The target is a DUF6916 domain-containing protein from Burkholderiales.

Target sequence: MSEAGPFTLARFEPLVGSRFMLWLDDETGLPAQLVEARAAPGSRPGFSLTFEGPPEPALPQHIYRLQHPQLDALDLFLVPVARSAAGLHYEAVFG

Starting minibinder sequence: SSEERFFRLLERTIDIFFEKVEEFKRSGESEEEEEKALKMFLRALRALWLQFGGPISEEEFEELLEELKEEFERRVSQ

Nothing here is measured in a lab: every structure and outcome is a computed prediction.

## Candidate 1: position 44

This candidate has threonine in place of Ala44, a residue of the binder's second helix that rests against the target's Ile63 and Phe77. If tested, it should come out far behind the template, meaning the best design so far. No reliable bound arrangement emerges. Alanine's methyl group probably fits snugly against these hydrophobic strand residues, leaving little room for a branched, partly polar side chain.

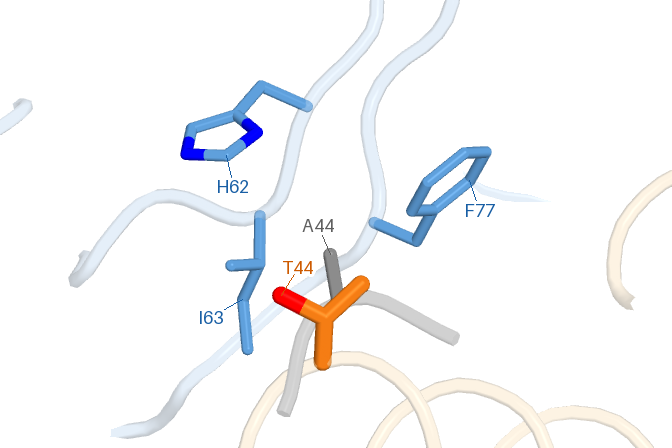
Threonine in place of Ala44 near the target's His62, Ile63 and Phe77, with the old side chain gray, the new one orange and target residues blue. These views use one predicted model apiece and draw its polar contacts as dashes; the text follows the consensus of the predictions, so the two can differ.

## Candidate 2: position 44

Next comes phenylalanine in place of Ala44, again facing the target's Ile63 and Phe77. Predicted binding worsens sharply, and the binder cannot be placed with confidence. An aromatic ring suits these neighbors chemically, so the likely trouble is its size.

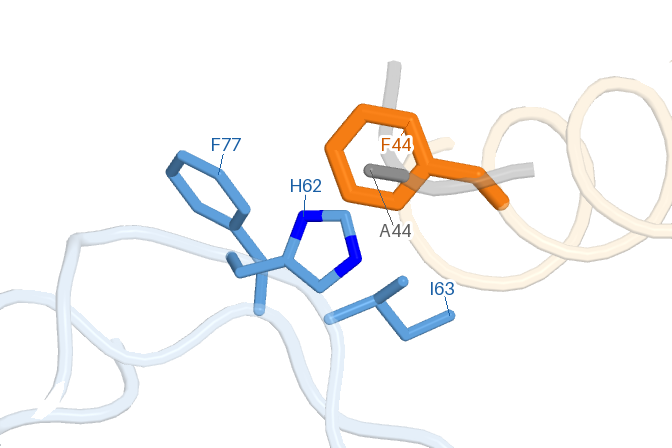
Phenylalanine in place of Ala44, with the target's His62, Ile63 and Phe77.

## Candidate 3: positions 6 and 13

The binder's first helix takes tyrosine in place of Phe6 and isoleucine in place of Thr13. Phe6 has no lasting target contact, while Thr13 hydrogen-bonds to the target's Gln61 and leans on Phe77. The pair probably leaves the binder holding the target far less tightly, and the modelled complex is uncertain. Isoleucine lacks a hydroxyl to offer Gln61, a plausible cause, though the tyrosine may contribute.

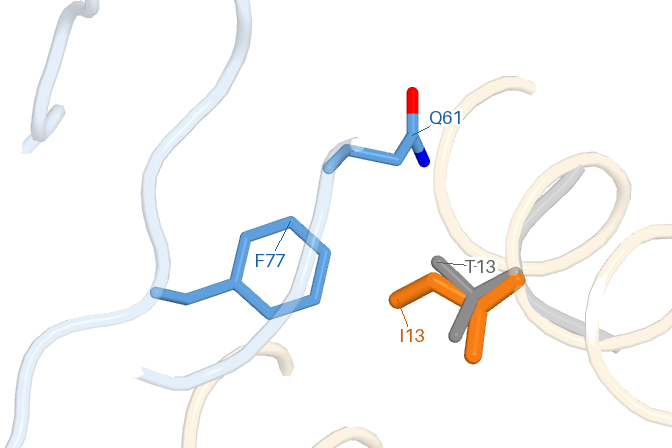
Isoleucine in place of Thr13, laid onto the template's pose, with the target's Gln61 and Phe77.

## Candidate 4: positions 2 and 13

Here the binder has threonine in place of Ser2, which makes no regular target contact, and valine in place of Thr13, the partner of the target's Gln61 and Phe77. This candidate is expected to finish well behind the template. It finds no convincing position on the target. Valine keeps threonine's shape but trades the hydroxyl for a methyl, again suggesting that the hydrogen bond matters, although neither mutation is tested alone.

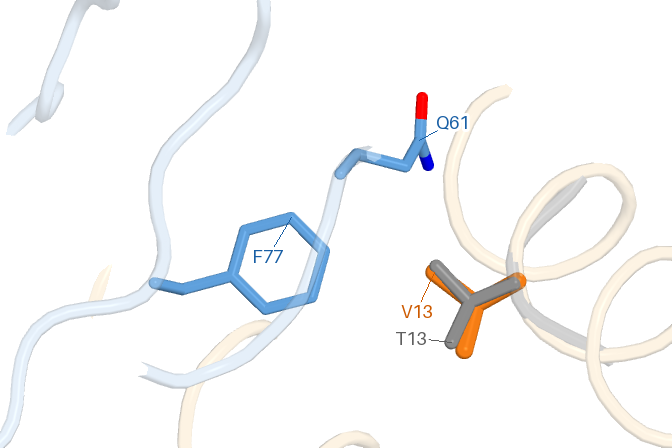
Valine in place of Thr13, overlaid on the template's pose, with the target's Gln61 and Phe77.

## Candidate 5: positions 41 and 47

The second helix receives leucine in place of Phe41, which only grazes the target's His62, and asparagine in place of Ala47, which sits against Ile63. Computed binding falls steeply, with no dependable docking. Asparagine may crowd a hydrophobic contact with a polar group, or losing the phenylalanine may disturb the binder's own packing.

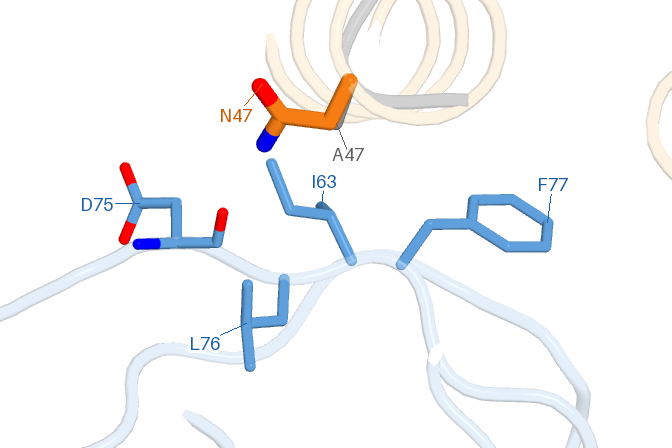
Asparagine in place of Ala47, laid onto the template's pose, with the target's Ile63, Asp75, Leu76 and Phe77.

## Candidate 6: positions 51 and 53

This candidate carries methionine in place of Gln51, in the second helix, and glutamate in place of Gly53, a loop residue with no consistent target contact. Gln51 hydrogen-bonds to the target's backbone at Phe77 and Val93, lies against Phe77 and Phe94, and shares a backbone-to-backbone hydrogen bond with Gly95.

The prediction is a much looser hold, and the binder's placement is unresolved. Methionine cannot reproduce an amide's hydrogen bonds, which may anchor this end of the helix. Replacing a flexible glycine could also strain the loop.

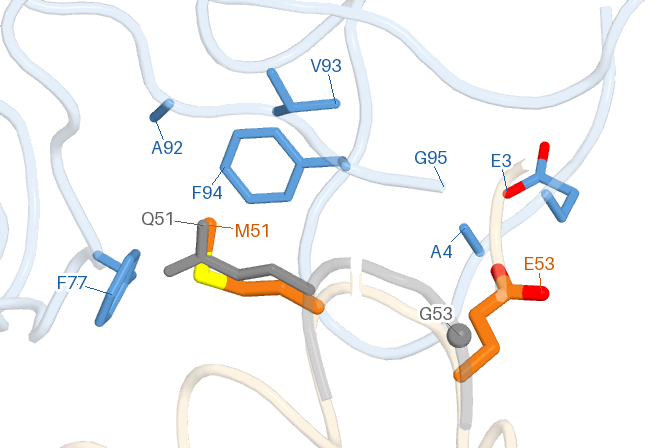
Methionine in place of Gln51 and glutamate in place of Gly53, with target residues including Phe77, Val93, Phe94 and Gly95.

## Candidate 7: position 43

The mutation is phenylalanine in place of Arg43. This second-helix arginine forms a salt bridge with the target's Asp75, but also lies near the target's like-charged Arg65. If tested, the candidate should trail the template. The new ring settles against Ile63 and Asp75, and the salt bridge is gone. Apparently that charge pair is worth more than the added packing and the relief from repulsion.

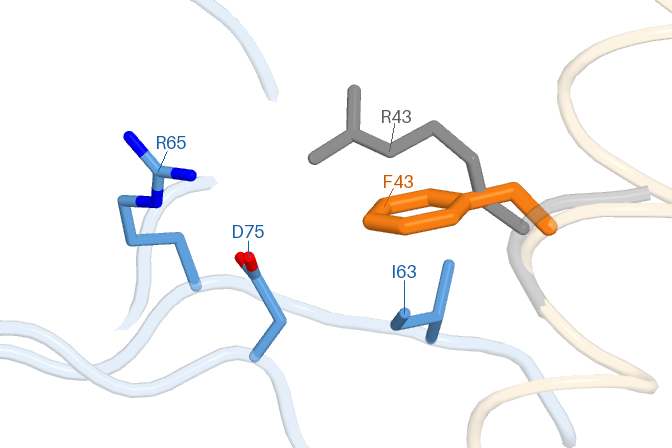
Phenylalanine in place of Arg43, with the target's Ile63, Arg65 and Asp75.

## Candidate 8: positions 44 and 52

The binder now has methionine in place of Ala44, beside the target's Ile63 and Phe77, and histidine in place of Phe52, which covers Val93 from the end of the second helix. Predicted binding worsens greatly, and no trustworthy complex results. Even flexible methionine may be too large for position 44, though a more polar ring against Val93 could also hurt.

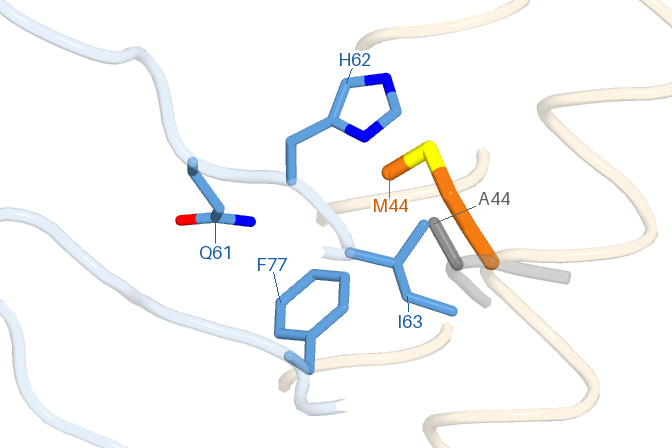
Methionine in place of Ala44, with the target's Gln61, His62, Ile63 and Phe77.

## Candidate 9: position 34

This candidate puts lysine in place of Glu34, a second-helix residue that makes no sustained contact with the target. It probably leaves the binder holding about as tightly as before, and the template is retained. The lysine does not engage the target either, which likely explains why even a charge reversal matters so little.

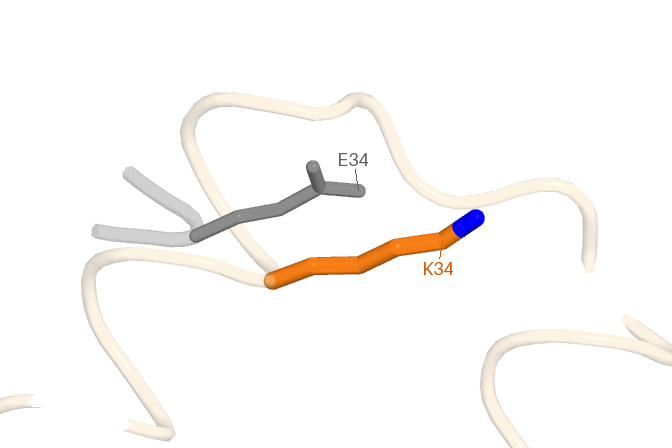
Lysine in place of Glu34, with no target residue near enough to be drawn.

## Candidate 10: position 44

Here asparagine stands in place of Ala44, the methyl against the target's Ile63 and Phe77. The candidate is expected to land far behind the template, with no clear binding geometry. Polar and nonpolar replacements have now fared alike, and all are larger than alanine, so limited space is the simplest explanation.

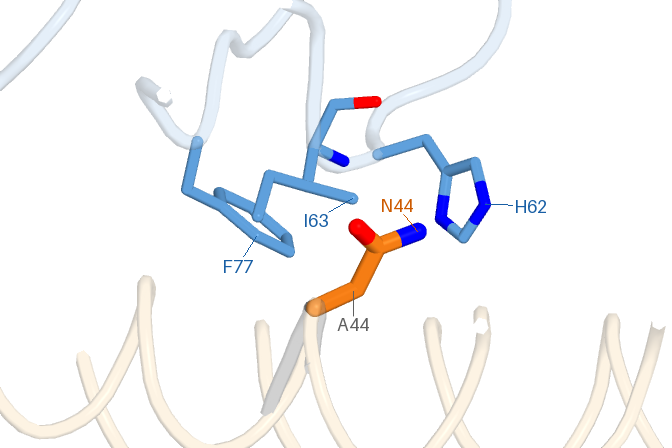
Asparagine in place of Ala44, overlaid on the template's pose, with the target's His62, Ile63 and Phe77.

## Candidate 11: positions 2 and 43

The mutations are alanine in place of Ser2, which has no stable target contact, and phenylalanine in place of Arg43, the salt-bridge partner of the target's Asp75. Modelled binding worsens. Ala2 remains uninvolved, and Phe43 again meets Ile63 and Asp75. Since phenylalanine alone gives a similar result, the missing salt bridge is the likely cause.

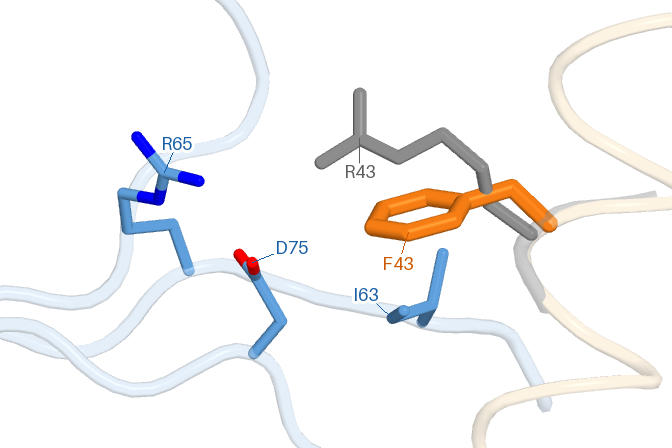
Phenylalanine in place of Arg43, beside the target's Ile63, Arg65 and Asp75.

## Candidate 12: positions 9 and 44

This candidate combines aspartate in place of Leu9 with histidine in place of Ala44. Leu9, in the first helix, touches the target's Val79 and makes a backbone hydrogen bond to Gln61, while Ala44 contacts Ile63 and Phe77. The binder is predicted to hold far less tightly, and its location is uncertain. Histidine's bulk could be explanation enough, but aspartate also brings a negative charge near the target's Glu91.

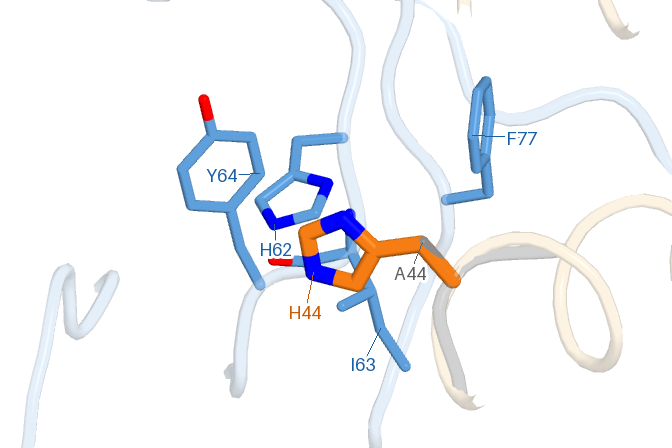
Histidine in place of Ala44, laid onto the template's pose, with the target's His62, Ile63, Tyr64 and Phe77.

## Candidate 13: position 13

The mutation is serine in place of Thr13, which hydrogen-bonds to the target's Gln61 and touches Phe77. If tested, this candidate should come out ahead, and it becomes the new template.

Serine keeps the hydrogen bond and gives up the Phe77 contact. Together with the isoleucine and valine candidates, this suggests that the hydroxyl is the useful part. Dropping the methyl may let the helix sit more comfortably, though the contacts alone do not explain the gain.

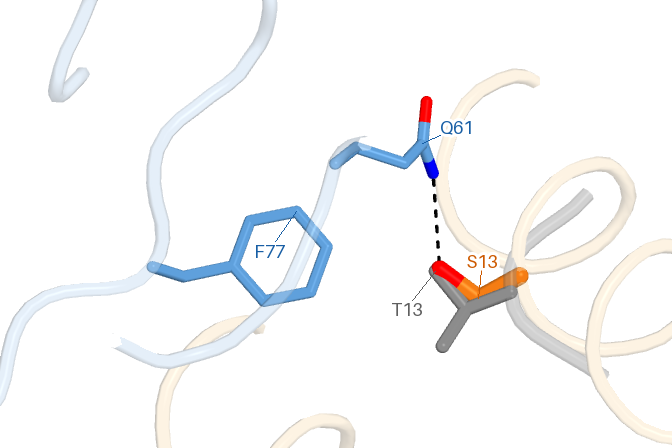
Serine in place of Thr13, with the target's Gln61 and Phe77.

## Candidate 14: positions 9 and 40

The Ser13 template receives arginine in place of Leu9, which contacts the target's Gln61 and Val79, and leucine in place of Met40, a second-helix residue that just brushes His62 and Ile63. Predicted binding worsens markedly. No believable complex forms, so there are no new contacts to show whether one mutation or the combination is responsible.

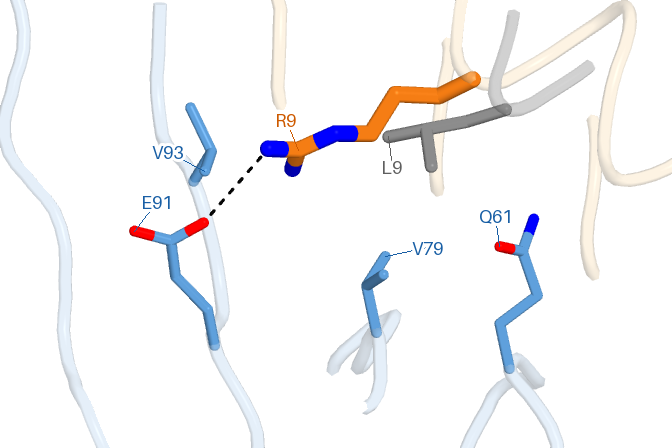
Arginine in place of Leu9, with the target's Gln61, Val79, Glu91 and Val93.

## Candidate 15: positions 9 and 52

This candidate pairs arginine in place of Leu9, next to the target's Gln61 and Val79, with leucine in place of Phe52, which rests on Val93. The pair probably leaves the binder gripping the target much more tightly, and both mutations enter the template.

Arg9 keeps the backbone hydrogen bond to Gln61 and the Val79 contact, adds packing against Phe77, and forms a salt bridge with Glu91. Its long hydrocarbon stem and charged tip seem well matched to a hydrophobic patch with an acid beside it. Leu52 still meets Val93, and the binder's Gln51 gains a contact with the target's Leu76.

Arginine cannot take the credit alone, because it also appears in candidate 14. It may need the smaller residue at 52, or Leu40 may have masked its benefit.

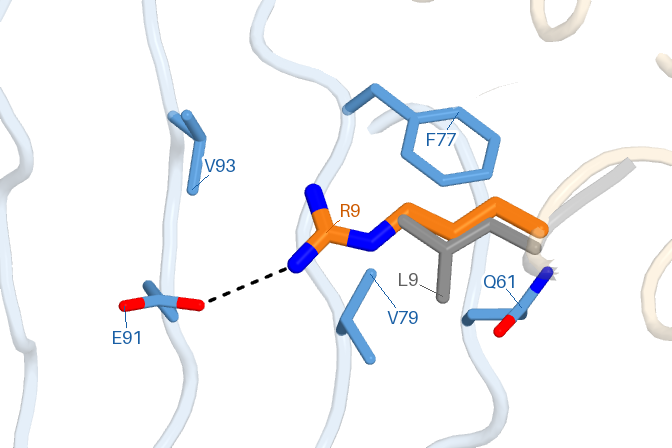
Arginine in place of Leu9, with the target's Gln61, Phe77, Val79, Glu91 and Val93.

## Candidate 16: position 9

The mutation is methionine in place of Arg9, whose target partners are Gln61, Phe77, Val79 and Glu91. The candidate is expected to fall far behind the template. Methionine preserves the Gln61 backbone bond and the Val79 contact, but loses Phe77 and the salt bridge, and the binder's Gln51 no longer touches Leu76. This single change suggests that a long, greasy side chain is not enough here, and that arginine's reach and charge matter.

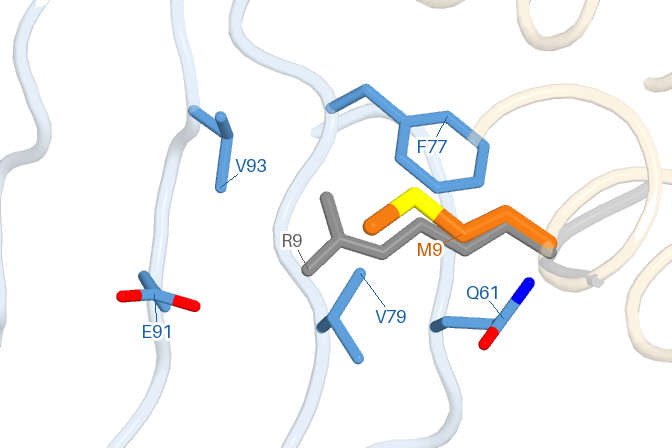
Methionine in place of Arg9, with the target's Gln61, Phe77, Val79, Glu91 and Val93.

## Candidate 17: positions 16 and 52

Here the binder has phenylalanine in place of Ile16, a first-helix residue that skims the target's Pro60 and Gln61, and phenylalanine in place of Leu52, over Val93. Computed binding drops sharply, leaving no credible placement. Phe52 is tolerated alongside Leu9 in earlier templates, so it may suit Arg9 poorly, as candidate 14 also hints. Alternatively, the ring at 16 may crowd the target's loop.

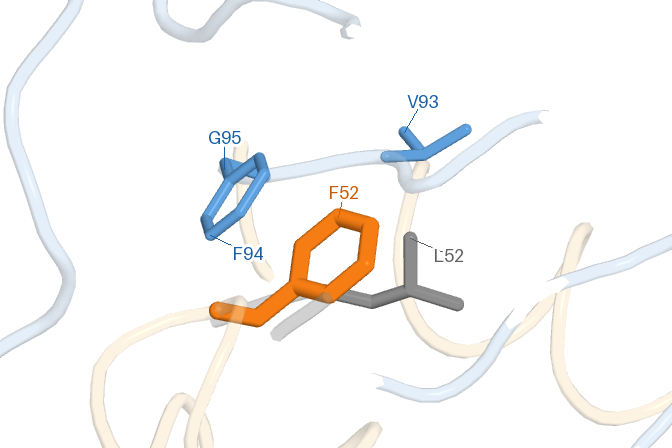
Phenylalanine in place of Leu52, with the target's Val93, Phe94 and Gly95.

## Candidate 18: positions 9 and 52

This candidate has glutamine in place of Arg9, which spans the target's Gln61, Phe77, Val79 and Glu91, and methionine in place of Leu52, against Val93. A far weaker hold is predicted, with no well-defined complex. Glutamine is shorter than arginine and cannot form the salt bridge, which fits candidate 16, though Met52 may share the responsibility.

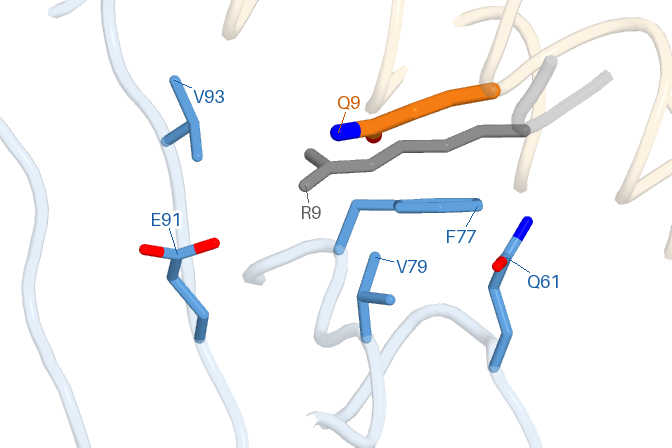
Glutamine in place of Arg9, with the target's Gln61, Phe77, Val79, Glu91 and Val93.

## The resulting design

The best design overall is candidate 15, carrying Arg9, Ser13 and Leu52. Its interface is modelled with confidence, and it is predicted to bind far better than the starting design. The binder's Arg5, initially paired with the target's Glu91, now lies against Val93.

Final sequence: SSEERFFRRLERSIDIFFEKVEEFKRSGESEEEEEKALKMFLRALRALWLQLGGPISEEEFEELLEELKEEFERRVSQ

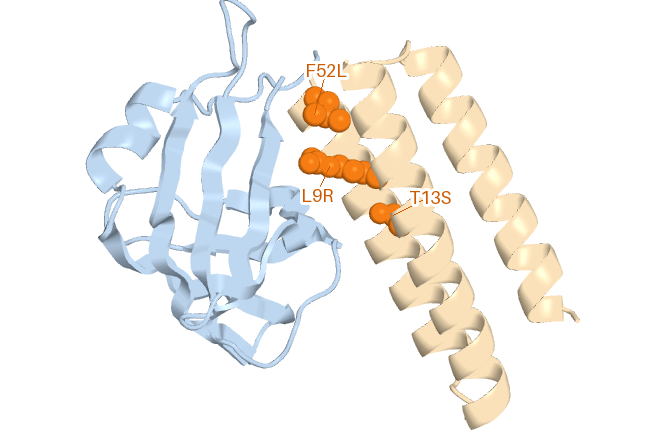
The whole final complex, with the target pale blue, the binder pale orange and the side chains that differ from the start as orange spheres.

## What this target wants

The predictions favor two helices covering the target's hydrophobic strand residues Ile63, Phe77, Val79 and Val93, secured by polar contacts around them. On the binder's first helix, they favor arginine at 9, to cross Phe77 and Val79 and pair with Glu91, and a small hydroxyl side chain at 13 for Gln61, with serine preferred to threonine. Arg12 also rests on Gln61, but is never varied.

On the second helix, they favor arginine at 43 for Asp75 and, most clearly, alanine at 44. Ala47 against Ile63, Gln51 bonded to the target's backbone and Leu52 over Val93 are worth keeping, although each is changed only alongside another mutation. Leu48, against Phe77, is untested.

The predictions argue against anything larger than alanine at 44, against giving up the positive charge at 9 or 43, and, less firmly, against losing the hydroxyl at 13 or the amide at 51. Arg9 is best kept together with Leu52, since it is favored only in that company.